# Tuning a nanobody against a DUF4920 protein

The target was a DUF4920 domain-containing protein from the bacterium Flammeovirga. The site on it combined a lysine-bearing loop, a group of aromatic side chains and a helix with acidic residues near one end.

Target sequence: MKFIYLAFFSILLFFSCEQKPSQEMSYFGDTFEVENTIASTDLKSKLGQEETVNVQLEGEITGVCQKKGCWMTMPMGEGEKDVFVKFKDYKFFVPKDAAGKKAVIKGIAKKEVIDVATLKHYAEDAGKTEEEIAKIDAPEVKYTFMAEGVAIEN

Starting nanobody (VHH, 121 residues): QVQLQESGGGLVQAGGSLRLSCAASGRTSELDEMGWYRQAPGKERELVATIFNTGQILYADSVRGRFTIARDNAKNTVYLQMNSLNPEDTAVYYCNARYIIPVLNYELDYWGQGTQVTVSS

The two are predicted to dock like this:
């Protein structure tokens, strides 16, 4: 009687060790296998001198379009603006309440050098003052991402 | 800058139809989407329909199958054909255009002044 009870407890403990909680991901756009991810804060070094890279980025969603979830942002590191993430062909969106969640995005990162004339044009479109526009005097390097799919941790 | 001008609102009996137009002028070549929102008295402004520069269209569930959005790129004009109207469709309808500047992490919304649609029972 007591010997059978001890064997039963051992089996129960063994089964308890096989549980794998908290790996559920919600997929938006193309489904994909999460693999070979880099931190979004490492994107700049991953690109190096290349203009584009096909990559999976992992990081926290820092912002989402509140109208329909048609863009999001992820951090690029201290002192860097977040990477702006658009979704391929506007065919899918992310939930408007996704900010603060961990995500993996799969797609193409792009580095662009934006010349002074173009930066001034964008500043005009954004409603900046003539004084603010006049301060634009050097090209800037900017990073964007076109996601084919997004996996958001539940 | 972009300016939006709505037209085509008015009074219609339930079951009737209206067609709204919104003409865009100014720097229109870089707009990401154009569409329609509406606001009934005491309600929040809500999306009705939008069309992206890729041709992708999104409708609110409450209008799907009754309303059709279309864009004439040559005229920079978006249309909303509203069929099978009911009193719940009574609202001010606003044209919206959105311009996204990814490299600045910035977006702009442009709004028309609105056009009243009233559906009587």
């Amino acid at each position: 009687m007591k010997f059978i009870y001890l064997a039963f407890f051992s089996i129960l403990l063994f089964f308890s060790c096989e549980q794998k909680p908290s790996q559920e991901m919600s997929y938006f756009g193309d489904t994909f296998e999460v693999e070979n991810t880099i931190a979004s804060t490492d994107l700049k070094s991953k690109l190096g001198q290349e203009e584009t890279v096909n990559v999976q980025l992992e990081g926290e969603i820092t912002g989402v379009c509140q109208k329909k979830g048609c863009w999001m942002t992820m951090p690029m590191g201290e002192g860097e603006k977040d990477v702006f993430v658009k979704f391929k062909d506007y065919k899918f969106f992310v939930p408007k309440d996704a900010a603060g969640k961990k995500a993996v995005i799969k797609g193409i990162a792009k580095k662009e050098v934006i010349d002074v004339a173009t930066l001034k044009h964008y500043a005009e479109d954004a409603g900046k003052t003539e004084e603010e526009i006049a301060k634009i005097d050097a090209p800037e390097v900017k990073y964007t991402f076109m996601a084919e799919g997004v996996a958001i941790e539940n | 800058q972009v300016q939006l001008q709505e037209s085509g609102g008015g009074l219609v009996q339930a079951g009737g139809s209206l067609r709204l137009s919104c003409a865009a002028s100014g720097r229109t070549s870089e707009l990401d989407e154009m569409g329609w929102y509406r606001q009934a008295p005491g309600k929040e402004r809500e999306l009705v329909a939008t069309i992206f520069n890729t041709g992708q269209i999104l409708y609110a569930d409450s209008v799907r199958g009754r309303f059709t959005i279309a864009r004439d790129n040559a005229k920079n004009t978006v249309y909303l054909q509203m069929n099978s109207l009911n009193p719940e469709d009574t609202a001010v309808y606003y044209c919206n255009a959105r311009y996204i500047i990814p490299v600045l992490n910035y977006e702009l919304d442009y709004w028309g002044q609105g056009t009243q649609v009233t559906v009587s029972s």

Every structure and binding outcome here was predicted by computer, and none was measured. Residues are numbered sequentially along each chain, without an antibody numbering scheme.

In the starting model, the nanobody's CDR1 reached target residues including K68, Y90 and H121. CDR2 lay against target K68, D89, Y90 and F93, while CDR3 spanned target K67, W71, F84 and the helix around Y122. A script chose the changes, making each variant from the best design so far, called the parent.

## T54I

Changing the binder's T54 to isoleucine in CDR2 left predicted binding about the same, so the starting design remained the parent. Threonine had hydrogen-bonded to the backbone of target D89. Isoleucine lost that bond but rested against both D89 and Y90 of the target, while binder D32 lost its hydrogen bond to Y90. The added nonpolar contact may have roughly offset the losses.

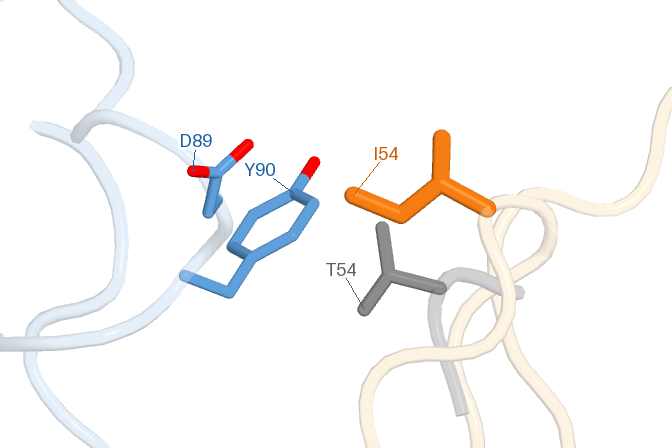
T54I beside target D89 and Y90, with the old side chain in gray, the new one in orange and target residues in blue. In every panel, a dashed line is a polar contact in that particular model; the text goes by what most predictions agree on, which may be fewer bonds.

## Q56T

Q56T, in the binder's CDR2, was predicted to improve binding and became the parent. Glutamine had leaned on target Y90, whereas threonine hydrogen-bonded to the backbone of target D89. A short side chain has little flexibility to give up when it bonds, which may have outweighed the loss of binder L58's contact with target K68.

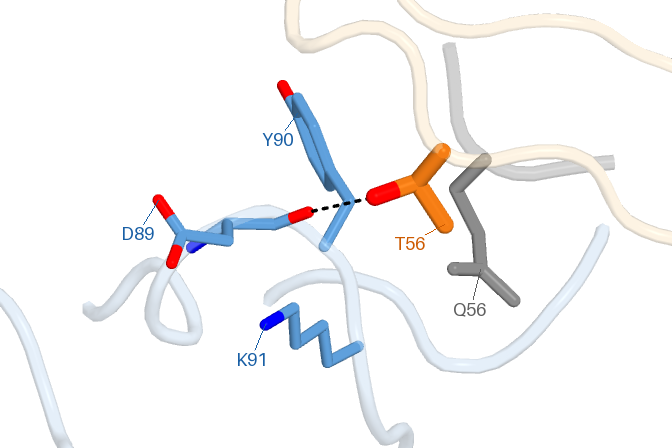
Q56T with target D89, Y90 and K91.

## S29F+E107D

Combining S29F in CDR1 with E107D in CDR3 gave a better predicted binder, and both changes were carried forward. Serine had made no consistent contact, but phenylalanine lay against H121 and D125 on the target helix. The shorter aspartate preserved glutamate's hydrogen bond to target W71, and binder I100 gained contact with target Y90. The new ring is a plausible contributor, though neither change was tested alone.

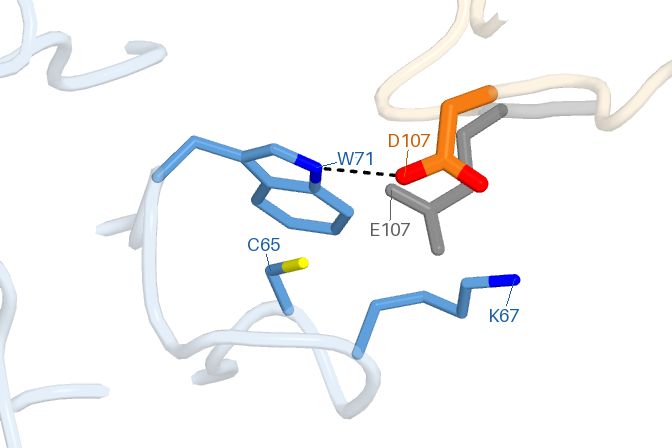
E107D with target C65, K67 and W71.

## D32Y

The CDR1 variant D32Y was a far poorer predicted binder and was dropped. In the parent, the aspartate hydrogen-bonded to target Y90. With tyrosine, the complex could not be modelled reliably, so there were no new contacts to interpret. A bulky ring may not have fitted where a small hydrogen-bond acceptor had been.

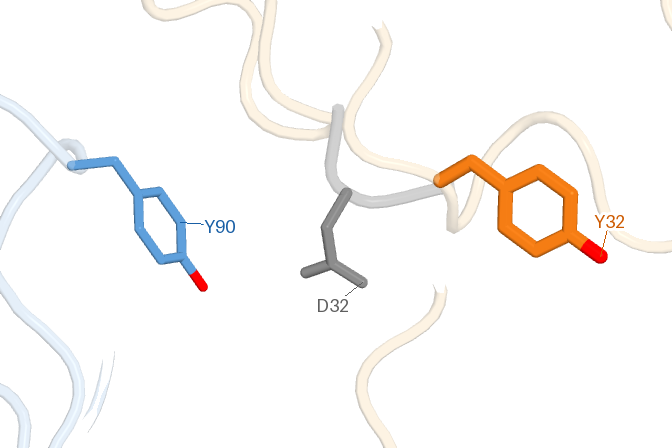
D32Y next to target Y90.

## F52Y+N53R

Together, the CDR2 changes F52Y and N53R were predicted to impair binding severely, and neither was kept. Tyrosine met target Y90 and F93, as phenylalanine had. Binder N53 had only grazed target Y90, and arginine found no lasting partner. These small differences in contact did not explain so large a setback.

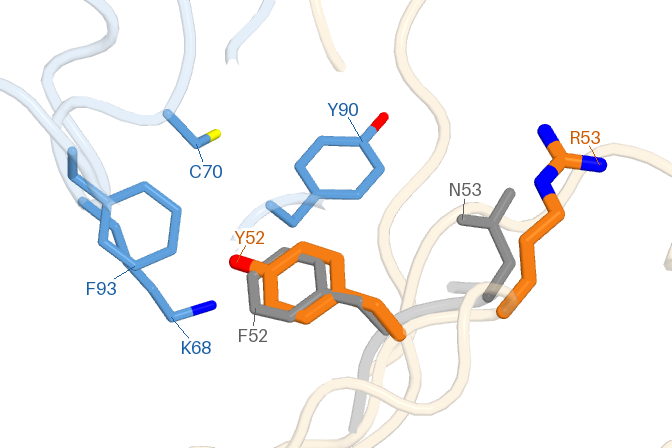
F52Y+N53R with target K68, C70, Y90 and F93.

## D107P

Proline in place of the binder's D107, in CDR3, made a much poorer predicted binder, and the parent stood. Both glutamate and aspartate here had hydrogen-bonded to target W71. Proline's side chain cannot do that, and it also constrains the backbone. Either effect could have mattered, but the variant gave no trustworthy arrangement to inspect.

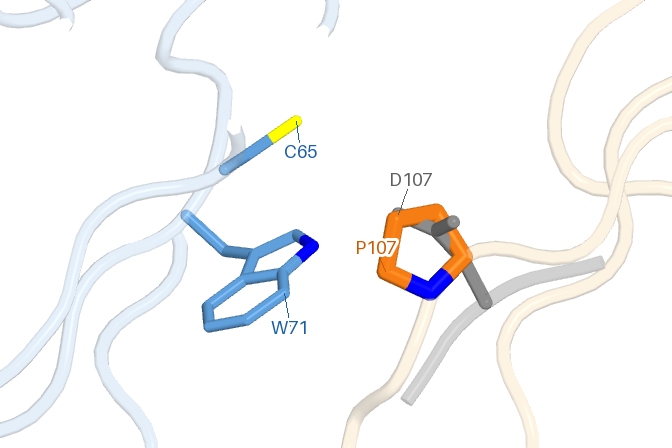
D107P laid onto the parent's pose, with target C65 and W71.

## N105K+D109N

The CDR3 pair N105K+D109N was predicted to impair binding greatly and was discarded. Binder N105 had touched target T73 and F84 and hydrogen-bonded to target K142, while binder D109 formed a salt bridge with target K67. The variant's placement was uncertain. Adding a positive charge near one lysine and removing a negative charge beside another could both have been costly.

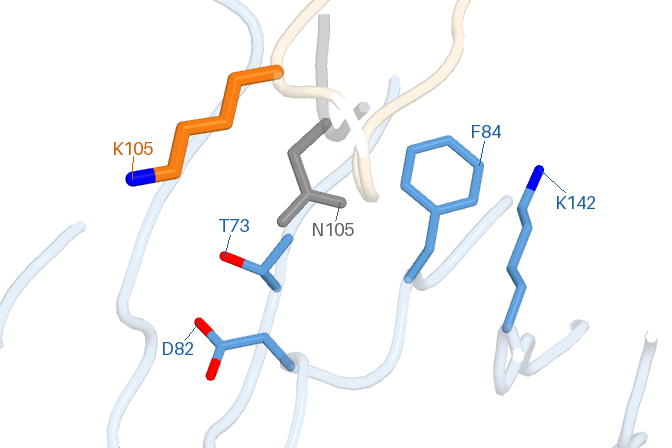
N105K with target T73, D82, F84 and K142.

## N105S+D109I

At the same binder positions, N105S+D109I produced a far poorer predicted binder, leaving the parent in place. Neither serine nor isoleucine kept a stable hold on the target, so the hydrogen bond to target K142 and the salt bridge to target K67 disappeared. Both paired variants suggested that at least one of the original side chains mattered, without showing which.

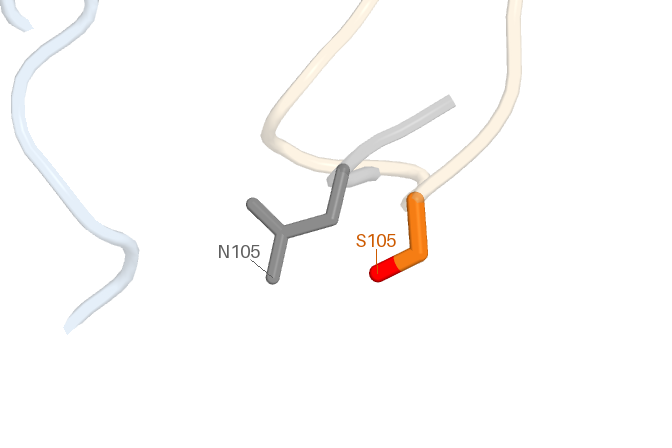
N105S with the old binder laid onto the new pose, where no target residue is near enough to draw.

## E33P

E33P in CDR1 was predicted to impair binding sharply and was not adopted. The binder's glutamate had formed a salt bridge with target K68, and the proline variant could not be placed with confidence. Losing the charge partner was one likely cost, although proline might also have distorted the end of the loop.

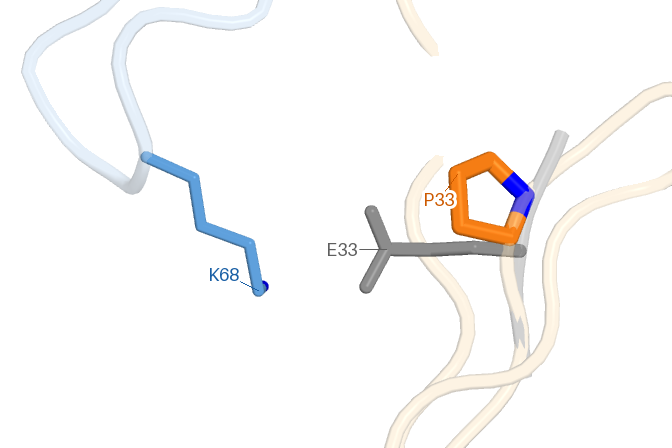
E33P superimposed on the parent's pose, beside target K68.

## T54Y+I101F

With T54Y in CDR2 and I101F in CDR3, the nanobody was a much poorer predicted binder, so the pair was set aside. Binder T54 had bonded to the backbone of target D89 and touched target Y90, while binder I101 sat against target Y122. No dependable complex emerged. Since isoleucine had earlier been tolerated at position 54, crowding by one or both rings seemed likelier than loss of the hydrogen bond alone.

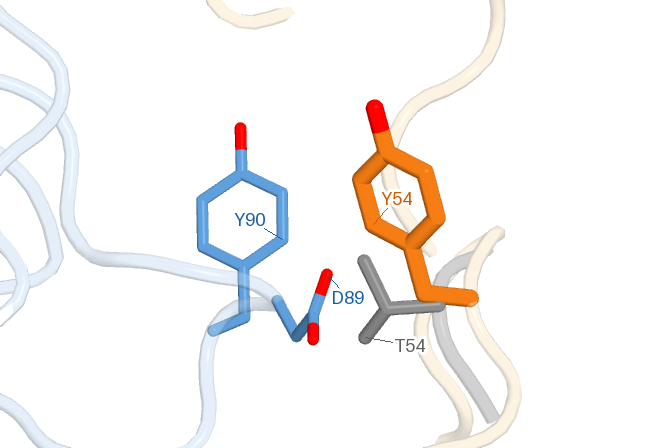
T54Y with target D89 and Y90.

## Y99Q

Replacing the binder's Y99 with glutamine in CDR3 was predicted to improve binding, and this variant became the parent. Tyrosine had pressed against target Y122 and D125, which glutamine only brushed. Elsewhere, the backbone of binder Q1 gained a hydrogen bond to target D125 and binder D32 settled against target Y90, while binder P102 lost its backbone bond to target K142. The local contacts did not explain the gain, though removing the ring may have let neighbouring residues sit more comfortably.

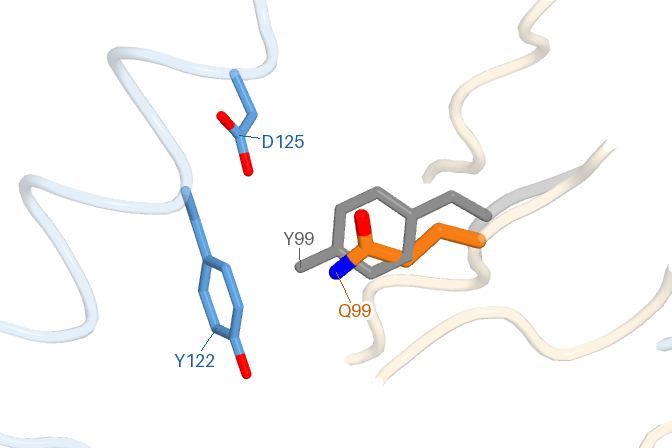
Y99Q with target Y122 and D125.

## T56K+D107Y

T56K in CDR2 plus D107Y in CDR3 yielded a far poorer predicted binder and went no further. In the parent, binder T56 hydrogen-bonded to the backbone of target D89 and lay against target Y90 and K91, while binder D107 bonded to target W71. The new complex was too uncertain to read. Both changes enlarged short polar side chains, and lysine may also have been repelled by target K91, but their effects could not be separated.

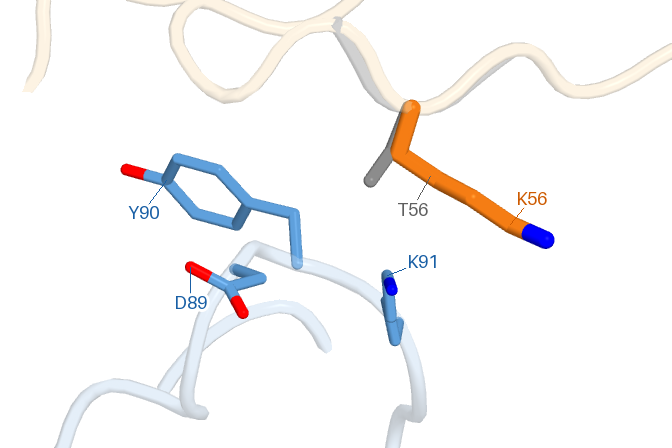
T56K laid onto the parent's pose, with target D89, Y90 and K91.

## F52Y

On its own, the CDR2 change F52Y was predicted to impair binding, so phenylalanine stayed. Tyrosine retained contact with target Y90 and F93 but not C70, and binder R27 lost its salt bridge to target E124. The added hydroxyl may have been a poor match for this largely nonpolar patch. The earlier pairing with N53R had fared worse, though against a different parent.

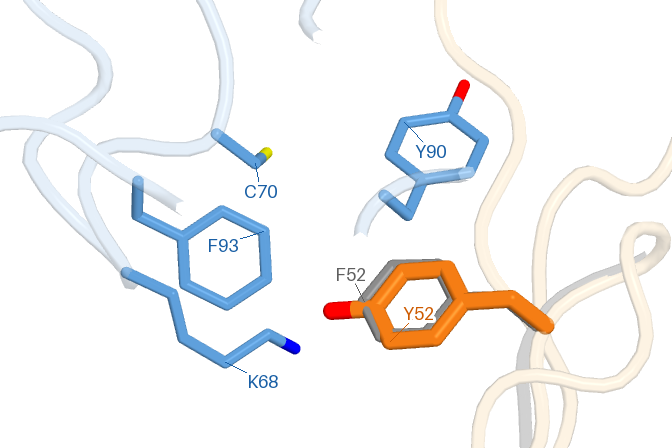
F52Y with target K68, C70, Y90 and F93.

## I100Y

Tyrosine at the binder's I100, in CDR3, made a much poorer predicted binder and was rejected. It kept isoleucine's contacts with target W71, F84 and Y90 and also reached C70. Binder P102 gained contacts too, but binder D107 lost its hydrogen bond to target W71, and binder V103 came away from target K142. The larger ring may have displaced its neighbours, showing how a residue can touch more of the target yet fit less well.

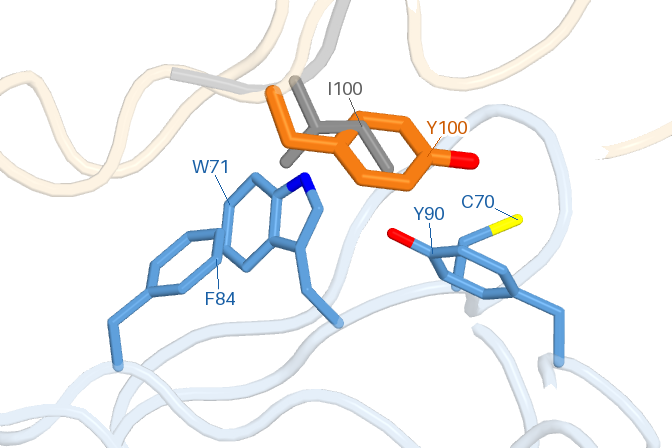
I100Y among target C70, W71, F84 and Y90.

## R98F

R98F, near the start of CDR3, gave a better predicted binder that took over as the parent. Arginine had touched target C70 while holding its positive charge close to target K68. Phenylalanine nestled against target C65, K67 and C70, probably trading repulsion for nonpolar contact. Binder F29 also gained contacts with target T118, H121 and Y122, although binder Q1 and R27 lost their polar links to target D125.

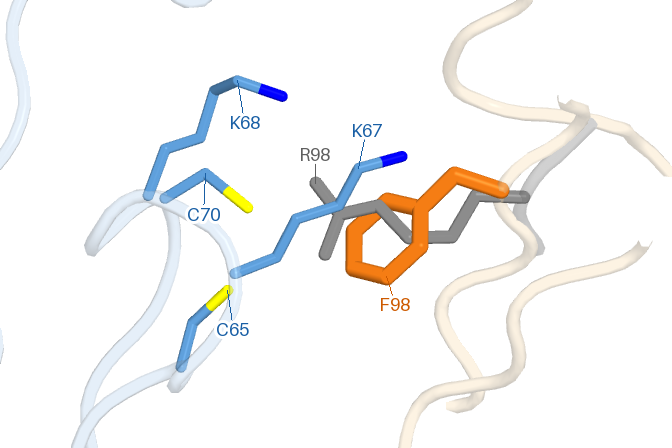
R98F with target C65, K67, K68 and C70.

## I100R

The CDR3 change I100R was predicted to impair binding heavily, and isoleucine was retained. Arginine still met target W71 and F84 but lost Y90. Other contacts shifted in both directions, including loss of the salt bridge from binder E33 to target K67. Taken with I100Y, this suggested that the target's aromatic cluster suited a compact, nonpolar side chain.

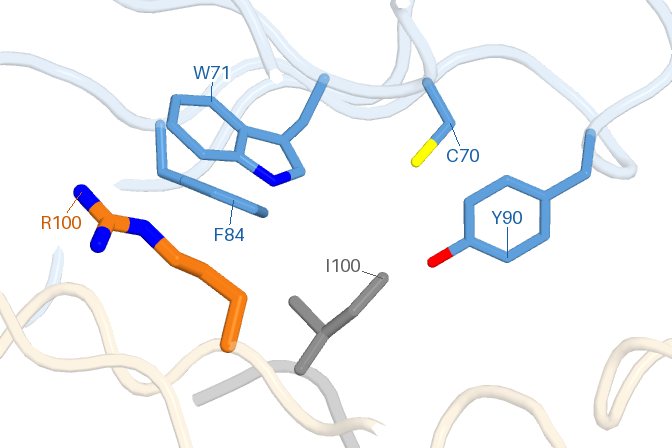
I100R among target C70, W71, F84 and Y90.

## L104Y

Predicted binding was essentially unchanged by L104Y in CDR3, so the parent kept its leucine. That residue had contacted target Y122. Tyrosine added target A123 and K128 and hydrogen-bonded to the backbone of target L119. Meanwhile, binder V103 lost contact with target E140 and K142, and binder L108 with target D125, which may have cancelled the gains.

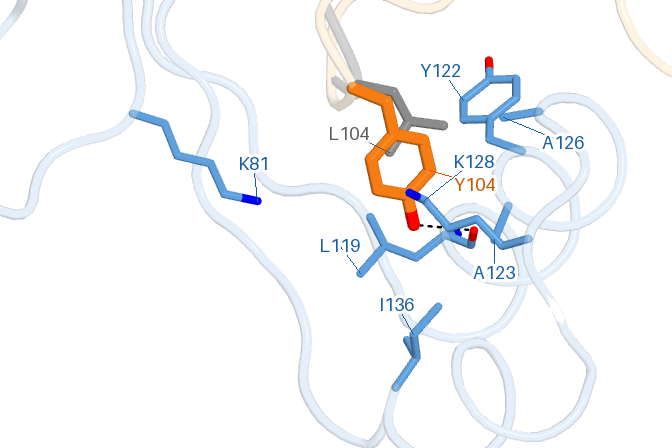
L104Y with nearby target residues, including L119, Y122, A123 and K128.

## R27W+L104W

The variant with R27W in CDR1 and L104W in CDR3 was about as good a predicted binder as the parent and did not replace it. Binder R27 had touched target H121 and formed a salt bridge with target E124, whereas tryptophan only skimmed target D125. Binder W104 extended beyond target Y122 to L119 and A123 and hydrogen-bonded to target E140. Binder T28 also gained hydrogen bonding to target D125. Gains and losses may have balanced, but neither change was isolated.

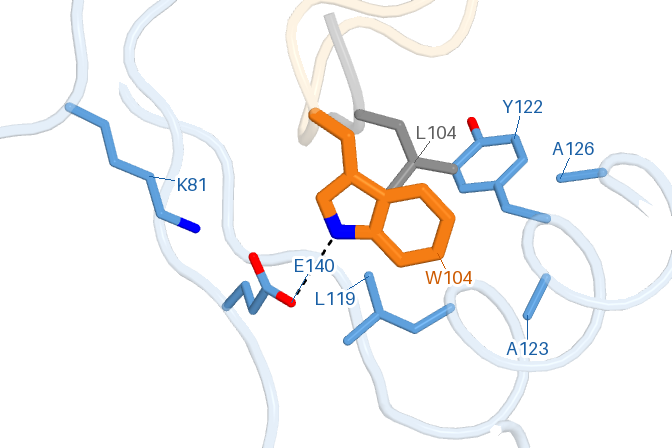
L104W with nearby target residues, including L119, Y122, A123 and E140.

## The final design

The best design overall was the R98F variant, which carried S29F+Q56T+R98F+Y99Q+E107D. It was a far better predicted binder than the starting nanobody, and its interface was modelled with confidence.

Final sequence: QVQLQESGGGLVQAGGSLRLSCAASGRTFELDEMGWYRQAPGKERELVATIFNTGTILYADSVRGRFTIARDNAKNTVYLQMNSLNPEDTAVYYCNAFQIIPVLNYDLDYWGQGTQVTVSS

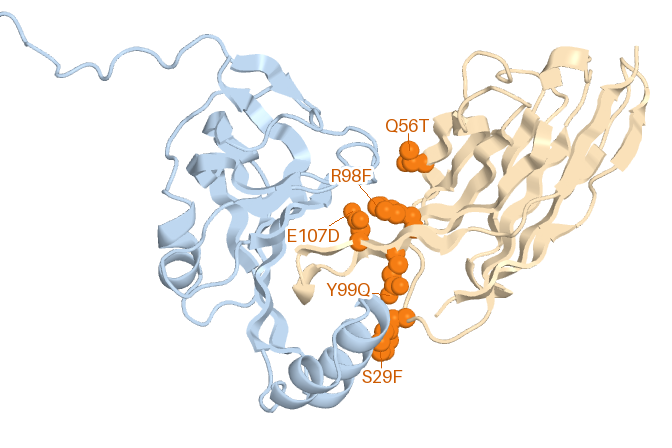
The whole final complex, with the target in pale blue, the binder in pale orange and side chains that differ from the start as orange spheres.

## What this target wants from a binder

At the target's aromatic cluster of W71, F84, Y90 and F93, the predictions favored closely fitting nonpolar side chains: isoleucine at binder position 100 and phenylalanine at 52. Short hydrogen-bonding residues surrounded them, with binder T56 reaching the backbone of target D89, binder D32 meeting target Y90 and binder D107 meeting target W71.

Near target K67 and K68, the favored design kept acidic residues at binder positions 33 and 109 and used phenylalanine instead of arginine at 98. Along the target helix, it had glutamine at binder position 99 and phenylalanine at 29, while binder N105 rested on target T73 and F84. The support for binder F29, N105 and D109 came only from paired changes. Binder position 104 accepted larger rings without a net predicted gain.

The predictions argued against proline at binder positions 33 and 107, tyrosine at 32, 52 and 100, and arginine at 98 and 100. They favored matching the target's local charge and shape while preserving the polar contacts around its aromatic cluster.